# A nanobody against the Thermococcus HicA toxin

Target, the HicA toxin of a Thermococcus toxin-antitoxin system: MPMKRDHLVSTLTSKGFQKVTNRDHDWFFFVDPHTGEVYTQIRTKLSRGKKYKTLSDDLLQKIRRQLKFENKKQFTDYIKCTYTHVDHYNSLKQRGLI

Starting nanobody: DVQLVESGGGLVQAGGSLGLSCAASGTIADLDIMGWYRQAPGKQREMVATSLSEDVTLYADSAKGRFTISRDNAKNTVYLQMNSLKPEDTAVYYCNYVLFYDDETEESYWGQGTQVTVSS

Modelled complex:
Amino acid sequence: MPMKRDHLVSTLTSKGFQKVTNRDHDWFFFVDPHTGEVYTQIRTKLSRGKKYKTLSDDLLQKIRRQLKFENKKQFTDYIKCTYTHVDHYNSLKQRGLI
Amino acid sequence: DVQLVESGGGLVQAGGSLGLSCAASGTIADLDIMGWYRQAPGKQREMVATSLSEDVTLYADSAKGRFTISRDNAKNTVYLQMNSLKPEDTAVYYCNYVLFYDDETEESYWGQGTQVTVSS
Repeated sequence: MPMKRDHLVSTLTSKGFQKVTNRDHDWFFFVDPHTGEVYTQIRTKLSRGKKYKTLSDDLLQKIRRQLKFENKKQFTDYIKCTYTHVDHYNSLKQRGLI
Repeated sequence: DVQLVESGGGLVQAGGSLGLSCAASGTIADLDIMGWYRQAPGKQREMVATSLSEDVTLYADSAKGRFTISRDNAKNTVYLQMNSLKPEDTAVYYCNYVLFYDDETEESYWGQGTQVTVSS
């Protein structure tokens, strides 16, 4: 289901992603919860502007894939705070993605 | 064809300071991330500091309060000022540039490494 951009941004920045803003985009990079290392291969980019206030299901699935969440349920659990920053780190490490 | 040239390493006594620099022959990218990593013999390479932009930096716990990363975008150069050095800071230090041309394409470049040795 569609979701507000600001809700996703707030979730990402509070739960393990560092935001970096350039002229037209916000970039989000995964940060190691133990060391602070930035894993640039685990990232997404969001456009800014009034037309991007609500994120479509298709865009949310693209974001999920780029951030390497395994499925929609895991991504939903992350947004609802039942799947944590450390949980995602452990998943990425176990899968050899970081 | 990005080439990275590191400089500034050497031998210093504990409590001393060193400044490292790394200059890149640059291309224009949508985003460039500059960082410093280090590797001591027999250990894994570890992040020391990362400059994600002029305004956003991240430090390893071991570096906080002692090391400062900075960048000069006009010169495509990243710096690491290291103060209050300890023997455990002894390592080969590598600069790293990650260039993003779009959200699906990135290129990562590493410097040759510069030795930092801190004597007690």

The site covered the target's strand residues Gln18, Val20, Asn22, Trp27, Phe29, Arg43 and Lys45, a loop including Val31, Gly36, Val38 and Thr40, and helical Lys62 and Gln66. Numbering is sequential along each chain, not an antibody scheme. All structures and binding outcomes here were predicted, not measured.

Each step modified the baseline, the best design so far. Replaced residues are the binder's, and their contact partners are the target's.

## CDR2 and the CDR3 acids

Step 1 combined L52I and S53N in CDR2. Leu52 had rested on Val20, Phe29 and Val38, while Ser53 grazed Val20. For this pair, predicted binding was lower. Ile52 kept only Val20, and Asn53 merely brushed the strand. Branching near the backbone may have suited position 52 poorly, though neither replacement was isolated.

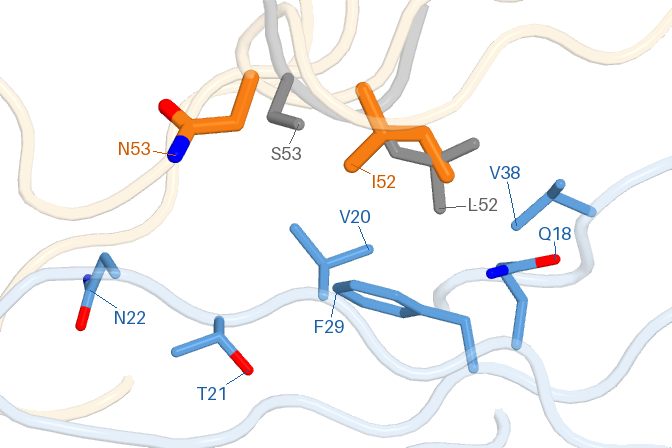
L52I and S53N near target Val20, Phe29 and Val38, with old side chains gray, new ones orange and target residues blue. Dashes in these pictures mark polar contacts in a single prediction; the description keeps to bonds found in a majority of the models.

Step 2 was E106L, at a CDR3 glutamate salt-bridged to Arg43. It was flagged as probably looser than the baseline. Leucine hardly reached Arg43 and could not pair with its charge, the likely cost.

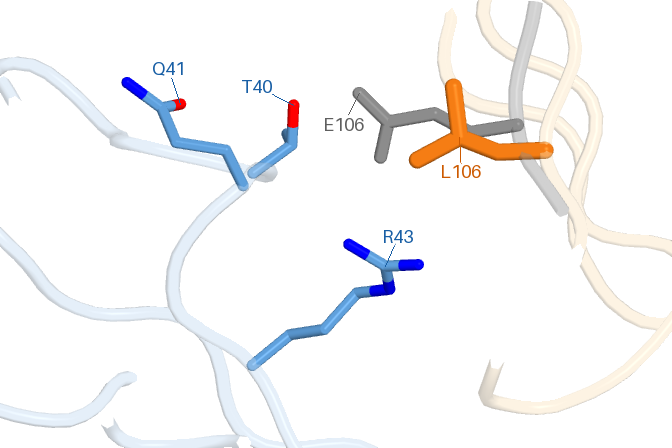
E106L beside target Thr40, Gln41 and Arg43.

Step 3 paired S53R with L58M. Ser53 had skimmed Val20, and CDR2's Leu58 had leaned on Val38. The prediction amounted to a downgrade. Arg53 settled against Val20, and Met58 added Gln18 and Val31, so the wider contacts did not explain the result.

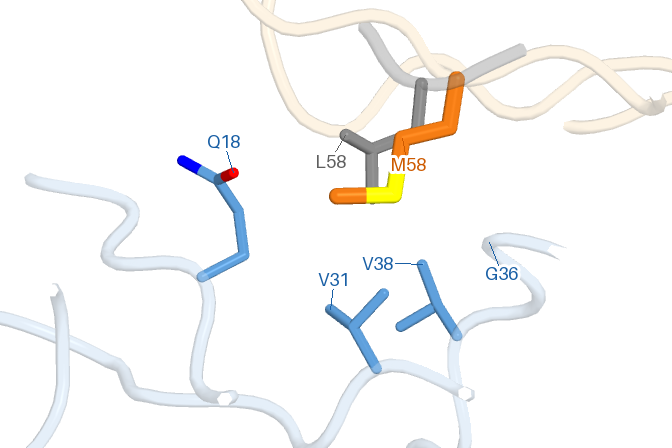
L58M among target Gln18, Val31, Gly36 and Val38.

Step 4 made L58I and E104D, where Leu58 had touched Val38 and Glu104 had hydrogen-bonded to Gln66. The pair computed as better and became the baseline. Ile58 shifted onto Gln18, Val31 and Gly36. Asp104 gained a backbone hydrogen bond to Arg43 and a salt bridge with Lys45, contacts with two residues that the binder's Asp103 let go. Either replacement could have helped.

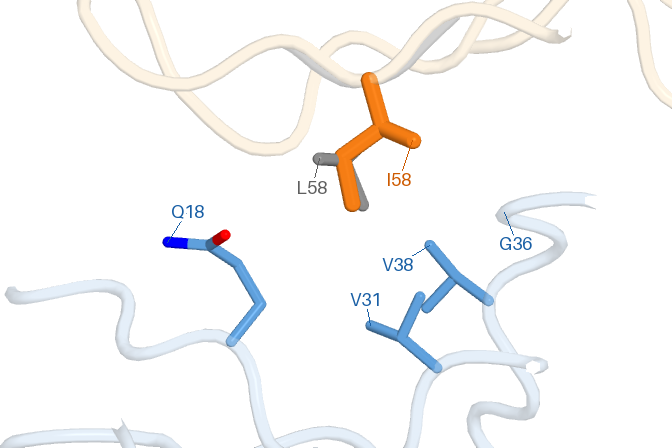
L58I among target Gln18, Val31, Gly36 and Val38.

## The aromatic patch and the Gly36 loop

Step 5 tried F100W and E106Y in CDR3. Phe100 had covered Trp27, Phe29, Thr40 and Arg43, and Glu106 had paired with Arg43. In the model, the binder came out worse at binding. Trp100 kept only Trp27 and Arg43, and Tyr106 lay against Gln41. Extra bulk and the missing salt bridge were both plausible causes.

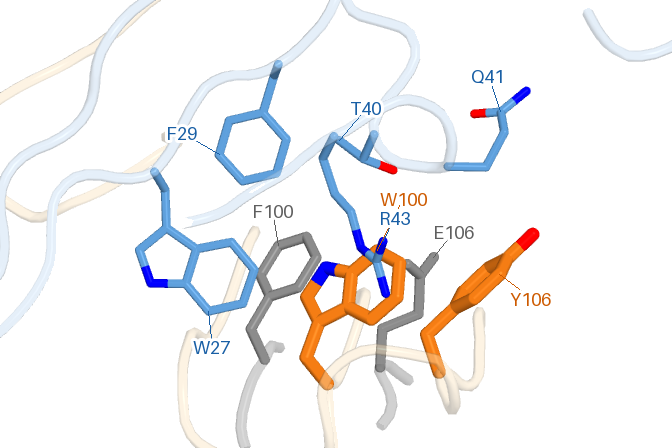
F100W and E106Y near target Trp27, Phe29, Gln41 and Arg43.

Step 6 joined S53A, at the light Val20 contact, to F100W on the same aromatic patch. Predicted binding was far lower. Ala53 changed little and Trp100 lost only Thr40, but the binder's Ile58 slipped off Val31 and Gly36. With tryptophan common to both steps, I suspected its larger ring disturbed the overall fit.

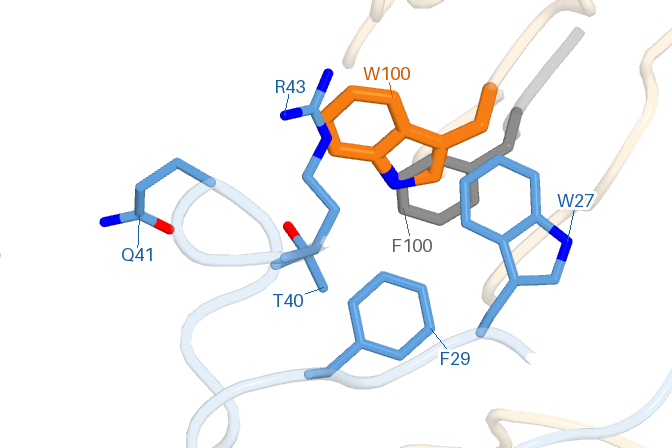
F100W beside target Trp27, Phe29, Thr40 and Arg43.

Step 7 was I58V, shortening the side chain that met Gln18, Val31 and Gly36. This was probably looser than the baseline, by prediction. Val58 touched only Val38, apparently too short to span the original three partners.

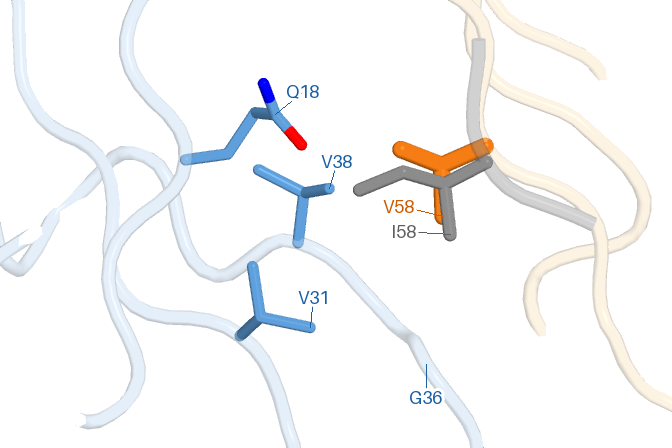
I58V among target Gln18, Val31, Gly36 and Val38.

Step 8 combined S53Y and F100I. Ser53 had grazed Val20, and Phe100 had lain across Trp27, Phe29, Thr40 and Arg43. The computed effect was neutral, and the baseline stayed. Tyr53 spread over Val20, Thr21 and Asn22, while Ile100 kept every partner except Thr40. Position 100 seemed not to need a ring, although tyrosine could have masked a loss.

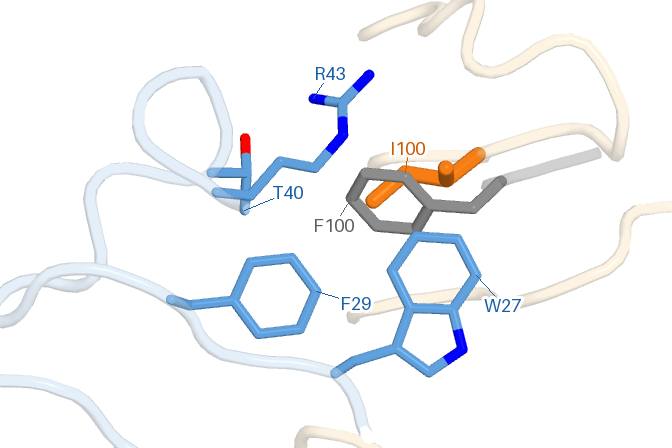
F100I beside target Trp27, Phe29, Thr40 and Arg43.

Step 9, I58L, put leucine back where isoleucine met Gln18, Val31 and Gly36. Against the baseline, it modelled worse. Like valine, leucine touched only Val38. Since leucine and isoleucine are isomers, shape evidently mattered, and Ile58 had likely contributed to the gain in step 4.

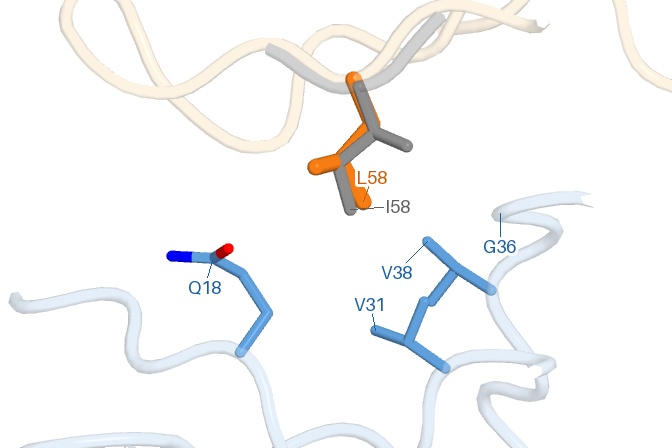
I58L among target Gln18, Val31, Gly36 and Val38.

## CDR1 and the exposed strand face

Step 10 made L31N and S53V. CDR1's Leu31 had sat against Trp27 and Phe29, with Ser53 at the edge of Val20. The model had this binder binding less well. The pose changed, Asn31 made no lasting contact, and Val53 only brushed Asn22. A polar amide was probably a poor partner for two aromatic rings.

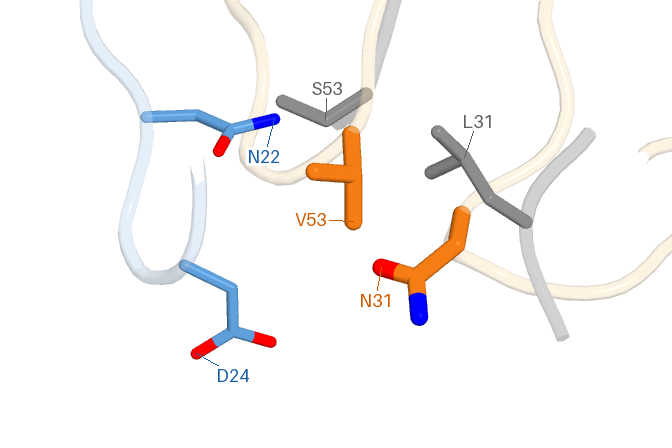
L31N and S53V near target Asn22 and Asp24, with the old binder laid onto the new pose.

Step 11 was F100D, again at the contact with Trp27, Phe29, Thr40 and Arg43. Predicted binding fell. The binder took a different pose, with Asp100 just skirting Trp27 and Lys45. Despite the basic residues nearby, this spot appeared to need a nonpolar side chain.

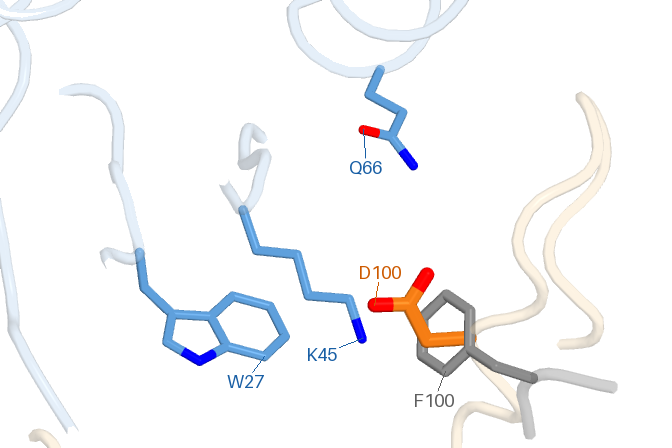
F100D near target Trp27, Lys45 and Gln66, with the old binder laid onto the new pose.

Step 12 was D30E in CDR1. Asp30 had hydrogen-bonded to Asn22, partly through backbone, but sat near the like charge of target Asp24. Flagged as probably tighter, the design became the baseline. Glu30 kept the Asn22 bonds, hydrogen-bonded to His25, lay against Trp27 and formed a salt bridge with Lys45. The extra methylene plausibly improved packing and carried the charge away from Asp24.

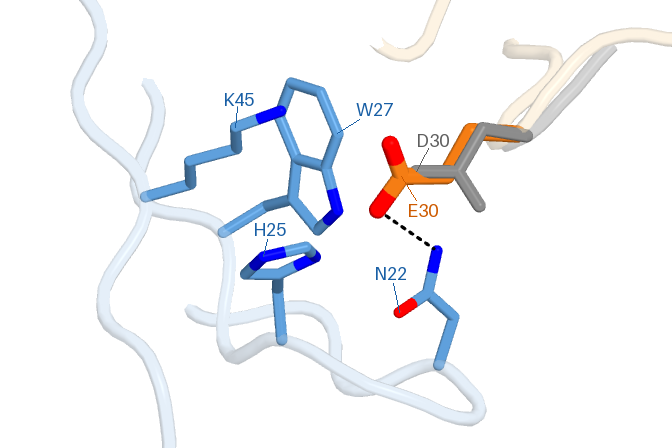
D30E among target Asn22, His25, Trp27 and Lys45.

Step 13 introduced T50F and L52P in CDR2. Thr50 had touched Val38, and Leu52 at this point met Gln18, Val20 and Val38. This was a large predicted downgrade. In an altered pose, Phe50 lay on Phe29 and Thr40, while Pro52 met Val20, Phe29 and, by a backbone hydrogen bond, Asn22. Both had left Val38, perhaps because of the ring's bulk or proline's backbone constraint.

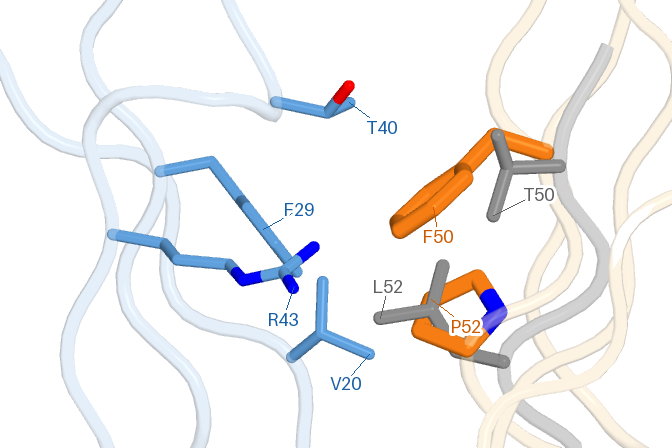
T50F and L52P near target Val20, Phe29, Thr40 and Arg43, with the old binder laid onto the new pose.

## The basic patch and the surrounding hydrophobic contacts

Step 14 paired E30I with V98R. Glu30 had engaged Asn22, His25, Trp27 and Lys45, and CDR3's Val98 had rested on Thr40. The computed result was equivalent to the baseline, which stayed. Ile30 retained the Asn22 backbone bond and Trp27 packing, while Arg98 kept Thr40 and hydrogen-bonded to the backbone of Val38. Either position 30 did not need its charge, or arginine compensated.

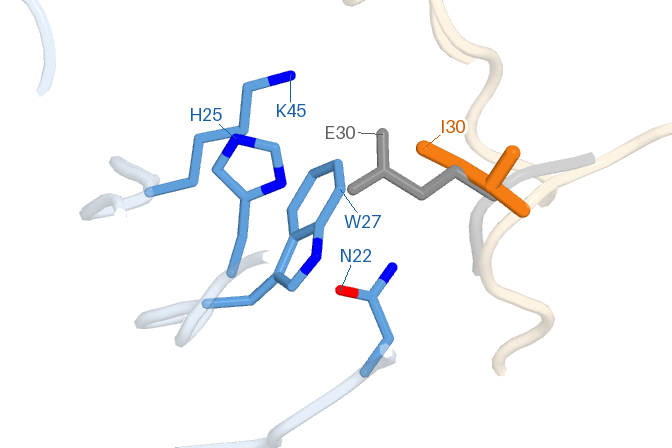
E30I among target Asn22, His25, Trp27 and Lys45.

Step 15 combined F100V and D103E. Phe100 had covered Trp27, Phe29, Thr40 and Arg43, whereas Asp103 no longer had a stable partner. In the model, the pair improved binding, and both were carried forward. Val100 kept all but Thr40. Glu103 formed salt bridges with Lys45 and Lys62, bonded to Arg43 through backbone and rested on Gln66. The binder's Leu31 added Val20 and Asn22, while its Glu30 gave up His25 and Lys45. A longer acid and a smaller hydrophobe may have seated the loops better, but their shares could not be separated.

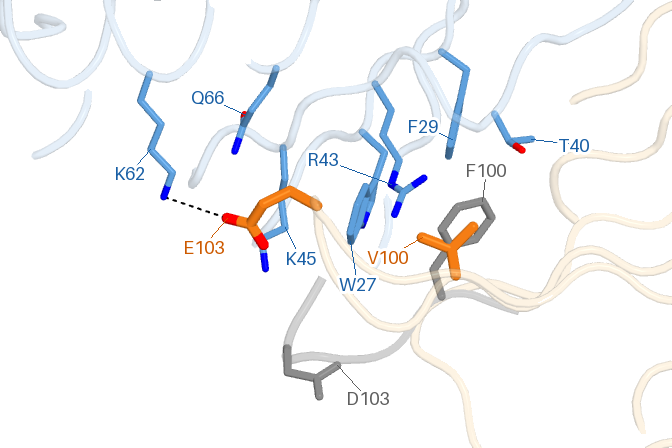
F100V and D103E with target Trp27, Phe29, Arg43, Lys45, Lys62 and Gln66.

Step 16 tested L31N alone, with Leu31 now contacting Val20, Asn22, Trp27 and Phe29. Predicted binding dropped sharply. Asn31 again found no steady partner and the pose shifted, supporting leucine's role as a hydrophobic anchor.

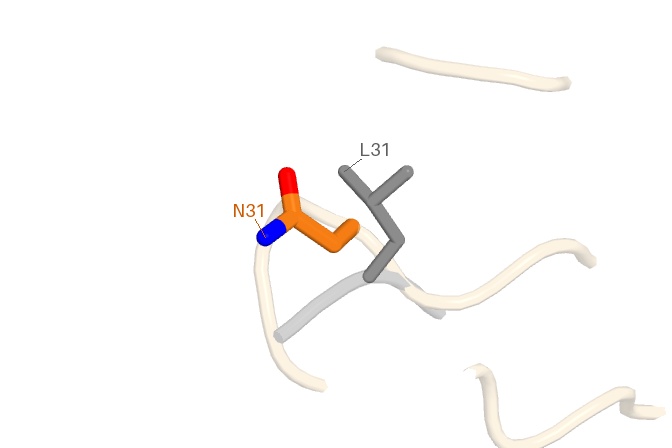
L31N with the old binder laid onto the new pose, and no target residue close enough to draw.

Step 17 made I58Y and V98H. Ile58 had met Gln18, Val31 and Gly36, and Val98 had touched Thr40. The prediction was much looser than the baseline. Tyr58 reached only Val38, His98 had no consistent contact, and the binder's Met47 and Thr50 lost Gly36 and Val38, respectively. The rings probably fitted this loop badly, though either could have been responsible.

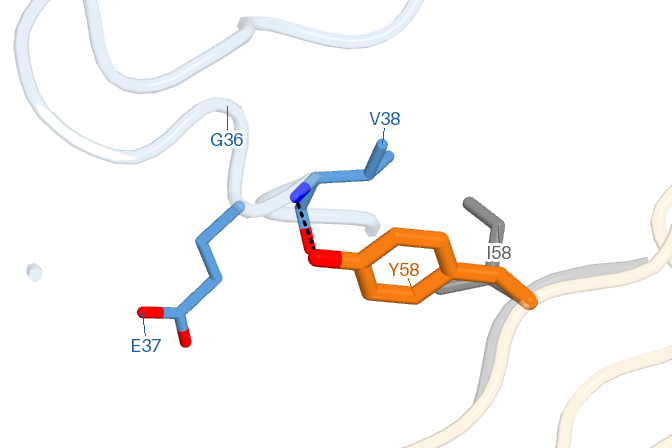
I58Y beside target Gly36, Glu37 and Val38.

Step 18 tried L52I and V56L. Leu52 had lain on Val20, Phe29 and Val38, and CDR2's Val56 on Gln18. The pair was a major computed downgrade. Both positions kept their partners, and Ile52 added Gln18, although the binder's Leu31 lost Val20 and its Ile58 lost Val31. Those small shifts did not readily explain so large a drop.

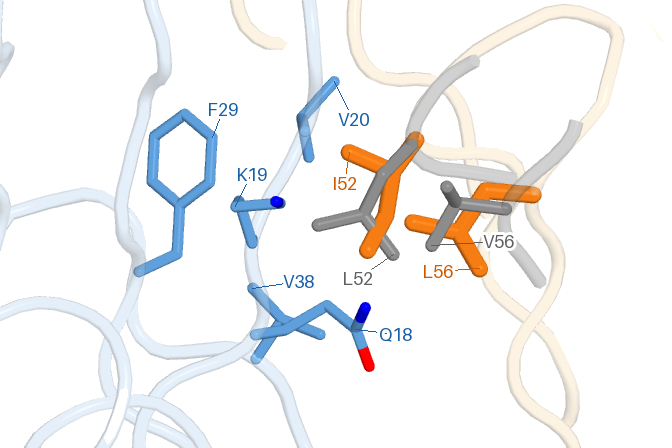
L52I and V56L near target Gln18, Val20, Phe29 and Val38.

## What the target wants

The best design came from step 15 and carried D30E, L58I, F100V, D103E and E104D. It was predicted to bind far better than the start, with a confidently modelled interface.

Its sequence: DVQLVESGGGLVQAGGSLGLSCAASGTIAELDIMGWYRQAPGKQREMVATSLSEDVTIYADSAKGRFTISRDNAKNTVYLQMNSLKPEDTAVYYCNYVLVYDEDTEESYWGQGTQVTVSS

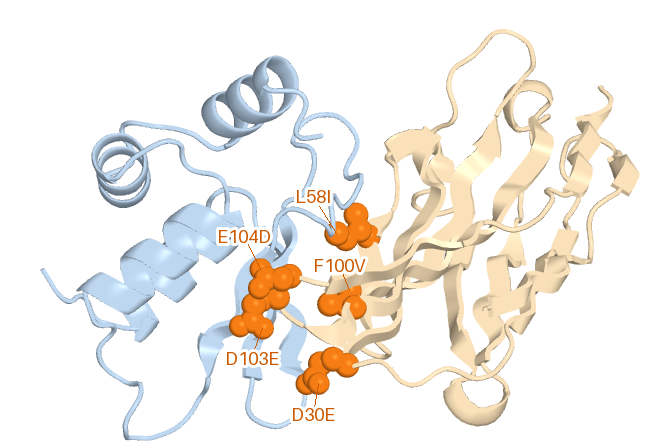
The final complex, with the target pale blue, the binder pale orange and side chains differing from the start as orange spheres.

The predictions favored moderate-sized hydrophobes on the target's strand face: binder Leu31 and Val100 over Trp27 and Phe29, and Leu52 across Val20, Phe29 and Val38. At binder position 58, isoleucine beat both leucine and valine, bridging Gln18, Val31 and Gly36.

They also favored long acids facing the basic patch, with binder Glu106 on Arg43 and Glu103 between Lys45 and Lys62, alongside CDR3 backbone bonds to Arg43. At binder position 30, glutamate beat aspartate, though its charge may have been dispensable.

The clearest things to avoid were asparagine at binder position 31, aspartate at 100 and loss of the acid at 106. Designs with Trp100, Tyr58, Ile52, or Phe50 with Pro52 also modelled poorly, though always with more than one replacement. No design altered at position 53 improved on its baseline.